# Side-chain substitutions in a minibinder against a CdiA nuclease domain protein

The target is a protein from Atopobiaceae that contains a tRNA nuclease CdiA C-terminal domain, and the sequence used here may be just one domain of it. The site is a β-strand at its C-terminus, together with neighbouring helices and a loop near the N-terminus.

Target sequence: MNPLHPVPGRGSVRYGKPKERLTGNEQTCVSHLESLGYQVEVLDEDLEKPANIDLRLGESGQLWEMKNVGDGKHAIEDNMRNAYHKWVRLGLDAPNETRVVMTSYGGMRSESEIVDEIRRRMRRYAANVIYIFRDGASSLFLGR

Starting minibinder, 63 residues: MLKEEIRKRVKKNPKKNTWIVSIRLTLYKDGKEKSVSGKFKDISSFEEAEKKIKELKKKLKKL

Predicted structure:
Amino acid sequence: MNPLHPVPGRGSVRYGKPKERLTGNEQTCVSHLESLGYQVEVLDEDLEKPANIDLRLGESGQLWEMKNVGDGKHAIEDNMRNAYHKWVRLGLDAPNETRVVMTSYGGMRSESEIVDEIRRRMRRYAANVIYIFRDGASSLFLGR
Amino acid sequence: MLKEEIRKRVKKNPKKNTWIVSIRLTLYKDGKEKSVSGKFKDISSFEEAEKKIKELKKKLKKL
């Protein structure tokens, strides 16, 4: 099953760490992914690894990082770059496998402007982005 | 380079155990973009949702 085509009503969440260790924004993001129909696994931290990625999505268990961006001019690019470098530190194929779920909860920046910037910035840092709008809708951006 | 964008909204049908799914699929090629949209009111299974997405992709290929 391709995680890029979530199935309404089949969403689920499995917590590899207590839910309370997620921020409020992360809990909201996970809830929205579940409502969209994603199978979500929230990963625990492994202290033996040089970095830890937040989620697996779908039956394939594809790795995805969660990033909530603020209103700063560089916030989107900085968060994508940080995610990219997690894949690098893990020895994974960062150019082809860096995947980010991006949200802007609590921000005041227009979501139209945010998605426009995601379209421009993802080429350098991310193969795929899911942007979850504040109302729970989503845009899935597929690059390479 | 961005190749594809899928915008999706999911709402629970208030009277049925089904979902209302709105999808916009956009393809990007050679500086051009093409889009199709669909609103599917009684989605209840993965196979049904996947079938609708495939139908949308076929519409895009026909230009």

All structures and outcomes here are computed predictions, and none has been tested at the bench.

The binder lays its first strand alongside the target's last, making backbone hydrogen bonds to target S138, L140, L142 and R144. Each candidate is built on the current lead, initially this design, and compared with it. Substitutions always refer to the binder.

## L2A+E5W+R7Y

Binder L2 rests against target R119, M122 and F141, E5 forms a salt bridge with target R119 and touches F141, and R7 lies on target F133. The predicted outcome is a greatly destabilized complex, with no reliable pose. Lost packing, lost charge and added aromatic bulk could each contribute.

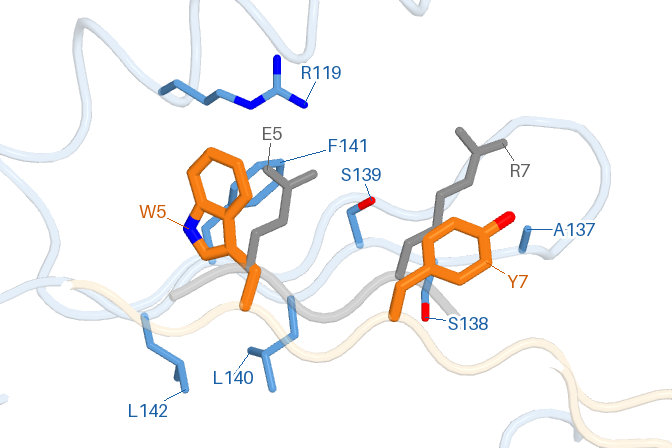
E5W and R7Y overlaid on the earlier pose near target R119, S139 and F141, with old side chains gray, new ones orange and target residues blue. Throughout, dashed lines are the polar contacts of just the one model drawn; the text goes by what most predictions agree on, which may be fewer bonds.

## M1Q+I6L+V21D

Binder M1 pairs its backbone with target R144, I6 both pairs with and leans on target L140, and V21 makes no persistent target contact. These substitutions sharply weaken predicted binding, and the binder cannot be placed with confidence. Aspartate suits strands poorly and may disturb the binder's own sheet, but its effect is not isolated.

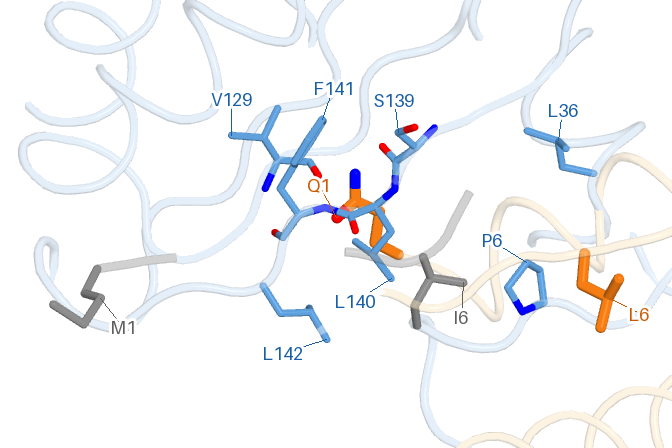
I6L and M1Q overlaid on the earlier pose, with target P6, L36, L140 and L142.

## K8L

Binder K8 hydrogen bonds to the backbone of target L36 and pairs with target S138. K8L yields a binder predicted to grip more firmly, and it becomes the current lead.

Leucine keeps the backbone pairing and settles against target P6 and L36, nonpolar neighbours that probably suit it better than they suit lysine. Elsewhere, binder M1 gains a backbone bond to target M122, while binder F46 and A49 reach target R10 and P8, respectively.

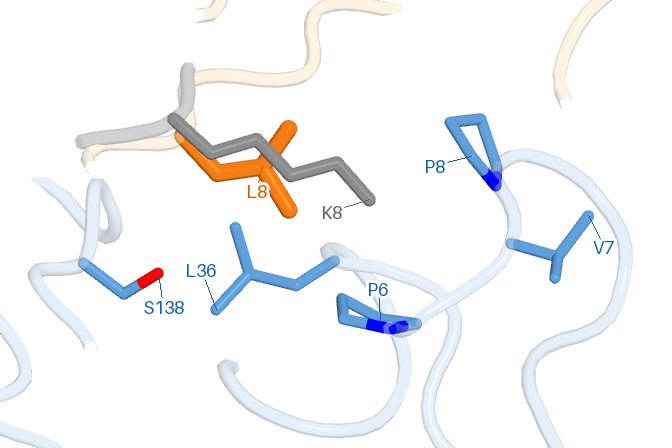
K8L beside target P6, L36 and S138.

## L2R

Binder L2 occupies the patch formed by target R119, M122 and F141. The L2R variant is one to drop, with far worse predicted binding. The arginine only grazes target R144, and binder M1 and K3 lose their backbone bonds to the target. A positive charge is probably unwelcome on a greasy patch beside target R119, and the strand end seems to lift away without its anchor.

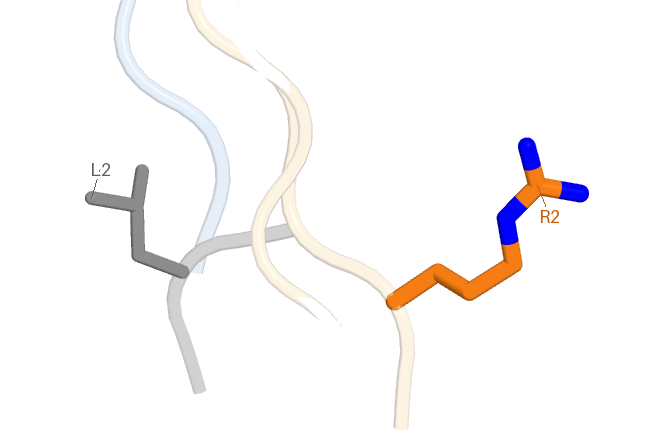
L2R with the old binder overlaid on the new pose and no target residue near enough to draw.

## R9Q

Binder R9 makes a salt bridge with target D135 and rests on A137. With R9Q, the modelled binder appears to bind less tightly. Glutamine retains the contact with target A137 but cannot form the ion pair, which suggests that the charge matters here.

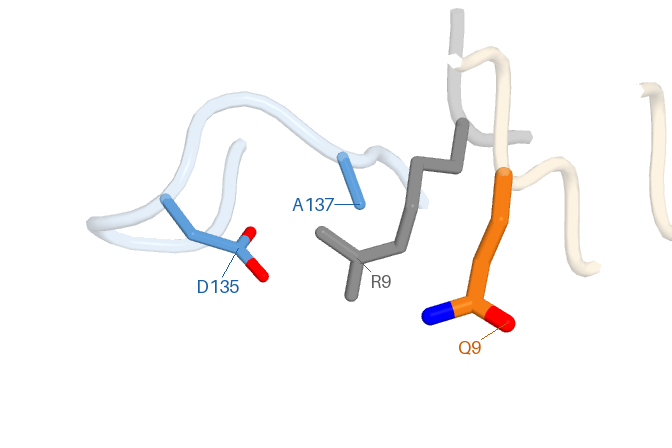
R9Q beside target D135 and A137.

## E4W+V10M+Y28V

Binder E4 pairs with and touches target L142, V10 sits against target P8 and L36, and Y28 brushes target R119. Carrying these substitutions, the binder is expected to attach much less firmly. No dependable pose emerges, so the contacts cannot tell us which change is responsible.

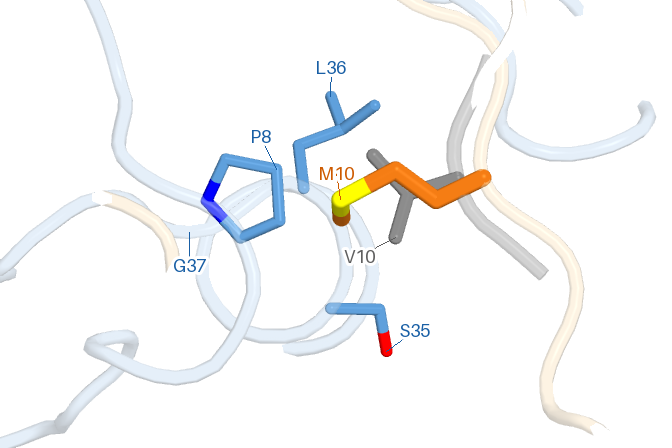
V10M overlaid on the earlier pose near target P8, S35 and L36.

## E5A+I6V

Binder E5 bridges to target R119 and touches F141, while I6 lies against target L140. Shortening both strongly destabilizes the computed complex.

Alanine still touches target F141 and valine keeps the backbone bond, but the salt bridge and the packing against target L140 disappear. So do the hydrogen bonds from binder M1 to target M122 and from binder K57 to target H5. Strand pairing apparently needs support from the side chains.

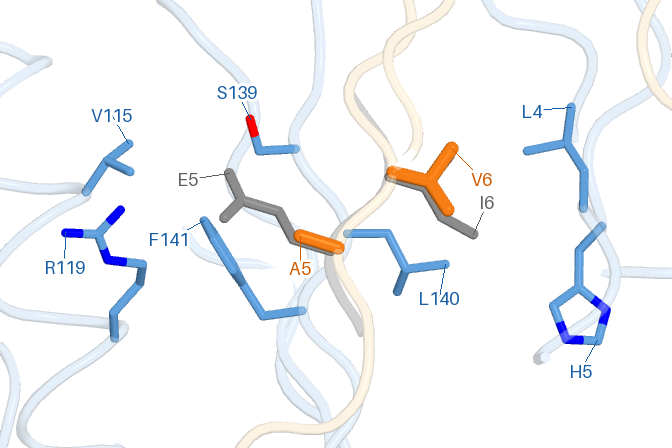
I6V and E5A with target R119, L140 and F141.

## K3L+R7S

Binder K3 pairs with target L142 and contacts G143 and R144. Binder R7 lies on target F133 and hydrogen bonds to S139, close to the like charge of R119. What this pair does to predicted binding is weaken it.

Binder L3 moves onto target R119, M122 and F141, while binder L2 loses target R119, binder Y28 gains it, and M1 loses its backbone bonds. Serine keeps the bond to target S139 but leaves F133. Either that lost packing or the rearranged strand end could be the cost.

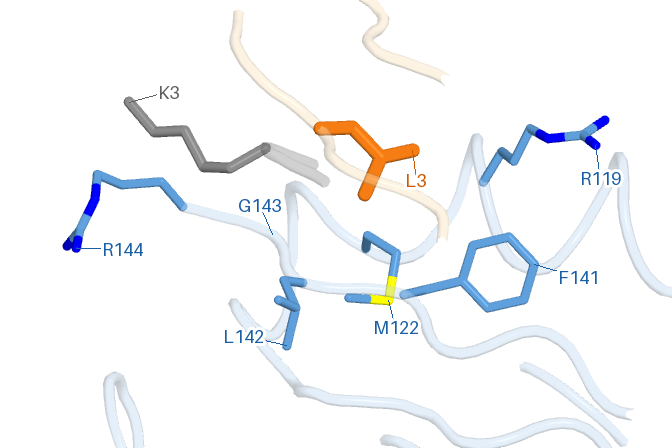
K3L among target R119, M122, F141 and R144.

## E5K

This substitution reverses the charge of binder E5, which pairs with target R119 and lies over F141. It yields a binder predicted to grip far less firmly than the current lead, without a trustworthy pose. As a single change, it is the clearest evidence on this position: attraction to target R119 has probably turned into repulsion.

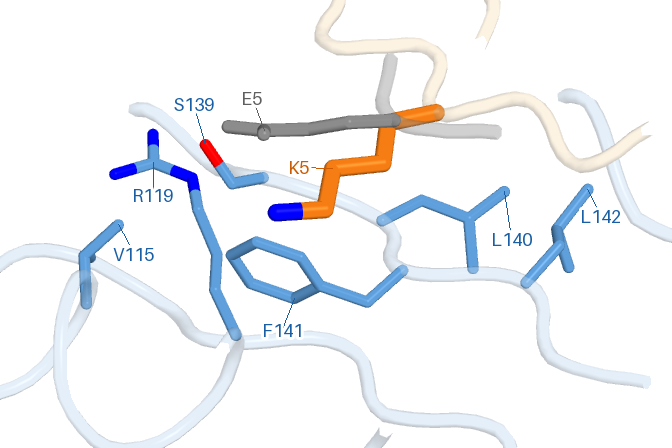
E5K overlaid on the earlier pose near target V115, R119 and F141.

## M1R+E5K

The same reversal opposite target R119 now accompanies a change at binder M1, whose backbone bonds to target M122 and R144. This variant is dropped, as its predicted binding is far worse. Its placement is uncertain, and E5K alone would suffice to explain that; M1R offers no evident rescue.

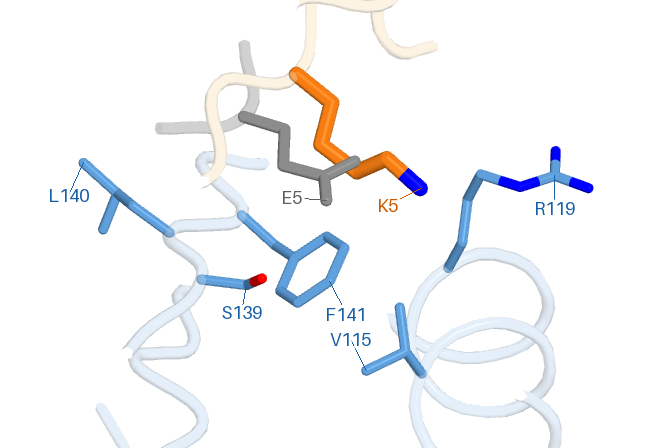
E5K with target R119, S139 and F141.

## E4D+E5V+L8E

Binder E4 pairs with target L142, E5 bridges to target R119, and L8 nestles against target P6 and L36. With all three replaced, the binder appears in the prediction to bind much less tightly. There is no convincing pose to inspect, but removing the bridging acid and putting a charge among nonpolar neighbours are both plausible costs.

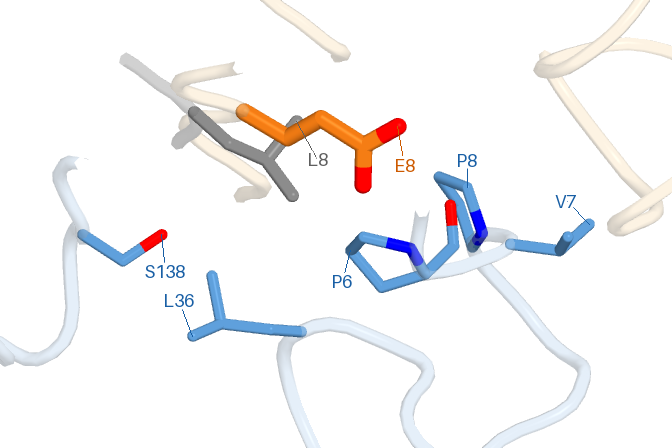
L8E overlaid on the earlier pose beside target P6, L36 and S138.

## L2Y+V10Y

Binder L2 covers target R119, M122 and F141, and binder V10 meets target P8 and L36. Carrying tyrosine at both positions, the binder is expected to attach far less firmly. It finds no well-defined pose, perhaps because one or both rings are too bulky for places that held aliphatic side chains.

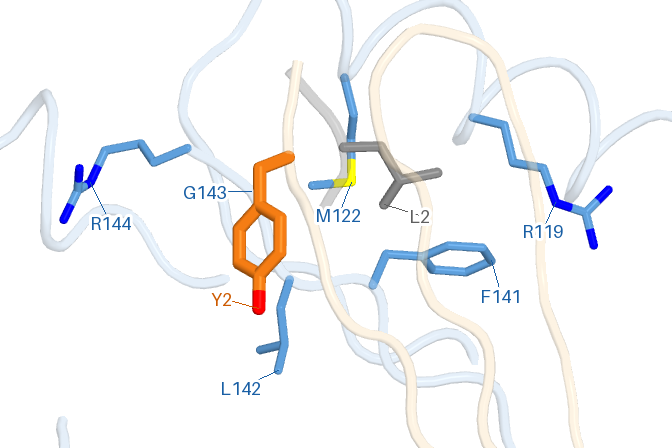
L2Y overlaid on the earlier pose near target R119, M122 and F141.

## M1Y

Binder M1 holds target M122 and R144 through backbone hydrogen bonds. M1Y stabilizes the predicted complex and joins K8L in the current lead.

The tyrosine lies against target M122, R123, G143 and R144, and hydrogen bonds to R144 and the backbone of A126. Binder L2 picks up target L142, although K3 stops packing against target R144. A broad ring with a polar tip probably fastens this strand end better than methionine does.

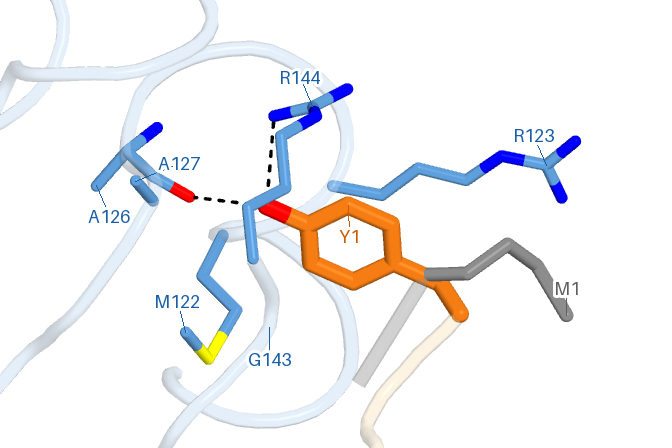
M1Y among target M122, R123, A126 and R144.

## T18V

Binder T18 sits in a loop and has no lasting contact with the target. T18V leaves predicted binding about as it is, and is not kept. Valine makes no lasting contact either, and the loss of packing between binder E50 and target V7 seems to matter little.

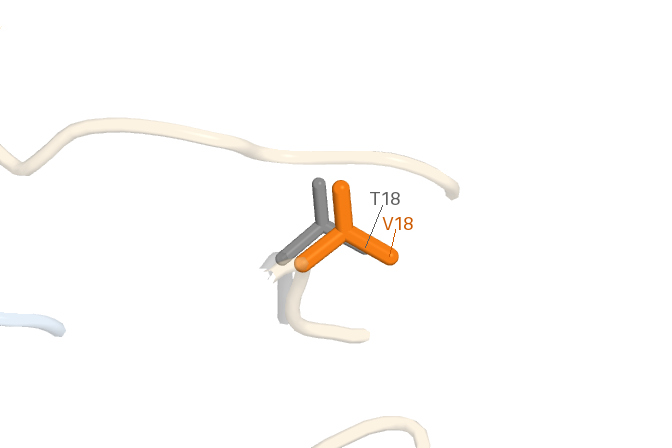
T18V, with no target residue near enough to draw.

## R7A+V10T+A49T

Binder R7 rests on target F133, V10 on target P8 and L36, and the helix residue A49 on target P8. The three substitutions yield a binder modelled to grip much less firmly.

All three new side chains merely skim the target, and binder Y1 loses its contacts with target M122, A126 and G143, though it gains a backbone bond to R144. The loosening seems to run along the strand and cannot be assigned to one substitution.

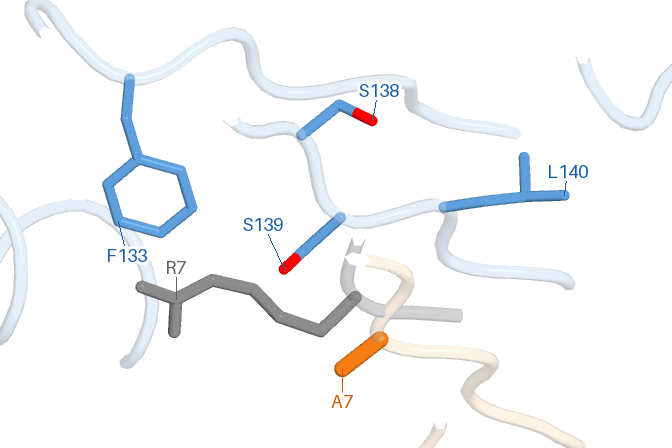
R7A near target F133, S138 and S139.

## K3I+R7K+A49V

Binder K3 pairs with target L142 and touches G143, R7 lies on target F133, and A49 meets target P8. This variant is a keeper, predicted to bind better, and all three substitutions enter the current lead.

Binder I3 takes over the patch of target R119, M122 and F141, while L2 leaves R119 and M122 to pair with target R144. Binder K7 and V49 preserve their predecessors' contacts, and E5 gains a hydrogen bond to target S139. Isoleucine's preference for strands may help. However, leucine reaches the same patch in K3L+R7S, so filling it from position 3 does not guarantee a gain.

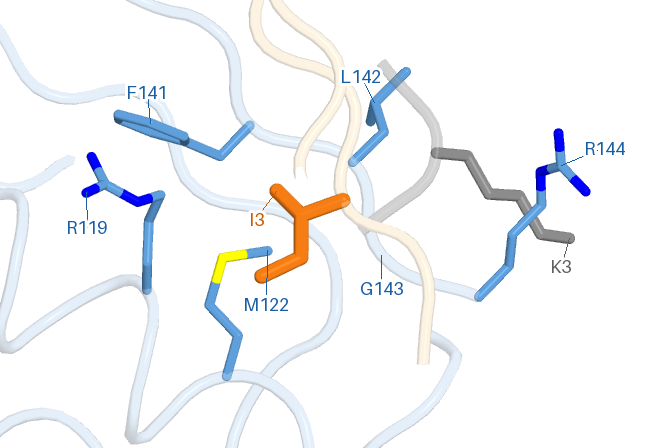
K3I with target R119, M122, F141 and R144.

## F46W

In the binder's helix, F46 touches target H5 and V7. With F46W, the modelled binder appears to bind about as tightly, so the current lead stands. Tryptophan contacts only target V7, and its extra surface apparently goes unused.

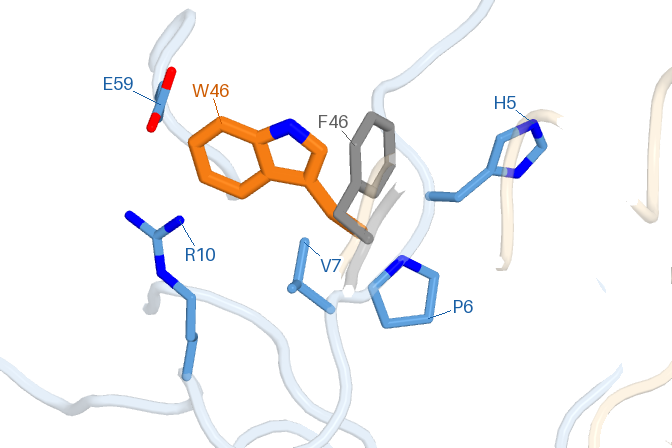
F46W near target H5, P6 and V7.

## V10P+F46W

In the current lead, binder V10 touches target P8, and F46 touches target H5 and V7. Carrying both substitutions, the binder is expected to attach more firmly, and it becomes the current lead.

Binder P10 rests on target L36, and W46 now lies against target H5, P6 and L140. Binder N17 reaches target P8 and G9, and E5 regains its salt bridge with target R119, while binder Y1, L2 and I3 each give up some packing. Since F46W alone changes little, proline appears to make the difference, perhaps by reseating the binder against the target's N-terminal loop. Whether it would help without the tryptophan is untested.

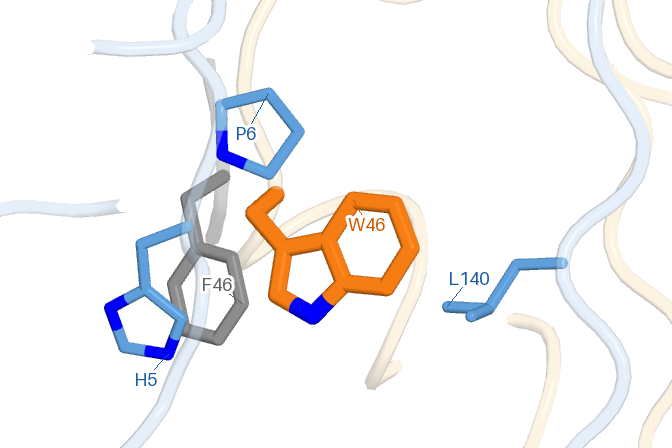
F46W beside target H5, P6 and L140, with the old binder overlaid on the new pose.

## E4A+R9M+E50A

Binder E4 pairs with target L142 and now forms a salt bridge with R144, R9 bridges to target D135 and touches A137, and E50 grazes target H5. The predicted outcome is a much less stable complex, and the candidate is set aside.

Binder A4 keeps only the backbone bond, M9 scarcely reaches target A137, and A50 has no stable contact. Losing the salt bridges is the likeliest cause, in keeping with R9Q.

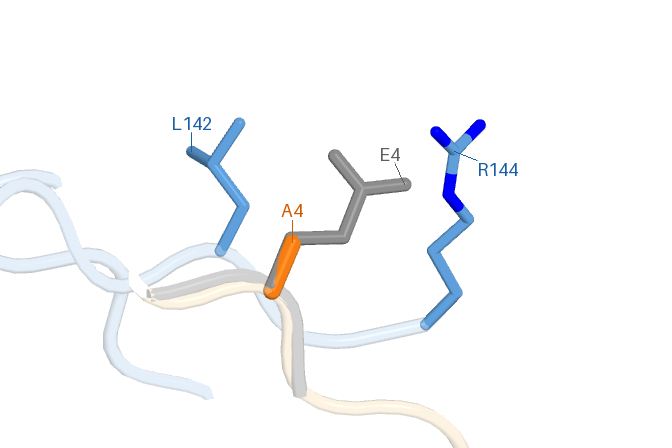
E4A beside target L142 and R144.

## M1Y+K3I+R7K+K8L+V10P+F46W+A49V in summary

The best design overall is the V10P+F46W candidate, which carries all these substitutions. Its predicted binding is far better than that of the starting design, and its interface is modelled with confidence.

Final sequence: YLIEEIKLRPKKNPKKNTWIVSIRLTLYKDGKEKSVSGKFKDISSWEEVEKKIKELKKKLKKL

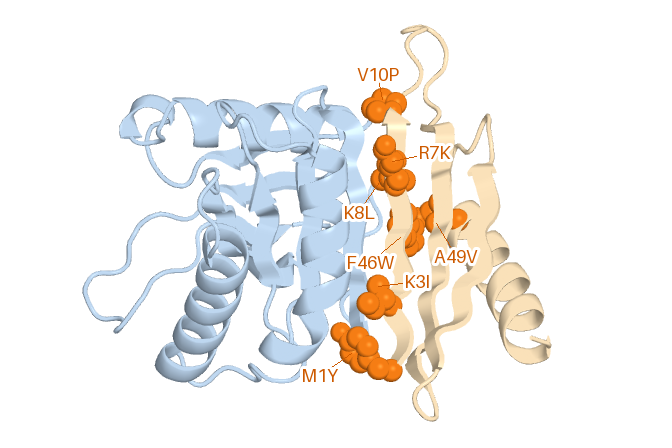
The whole final complex, with the target pale blue, the binder pale orange and side chains that differ from the start as orange spheres.

The predictions favor a binder strand that pairs with target S138 to R144 through binder positions 2, 4, 6 and 8, supported by complementary charges. The best evidence is for an acid at binder position 5 facing target R119 and an arginine at position 9 facing target D135. Glutamate at position 4, facing target R144, probably helps too.

For packing, they favor tyrosine at binder position 1, leucine over lysine at 8, and an aliphatic side chain from position 2 or 3 against target R119 and M122. Proline at 10 together with tryptophan at 46 suits the surface around target L36, H5 and P6. Isoleucine at 6 on target L140 and a long basic side chain at 7 on target F133 also look useful, though that evidence comes only from combined substitutions.

The predictions argue against positive charge at binder positions 2 and 5 and against removing the salt bridges. More tentatively, they disfavor trimming positions 6 and 7 or adding bulk at 2 and 10.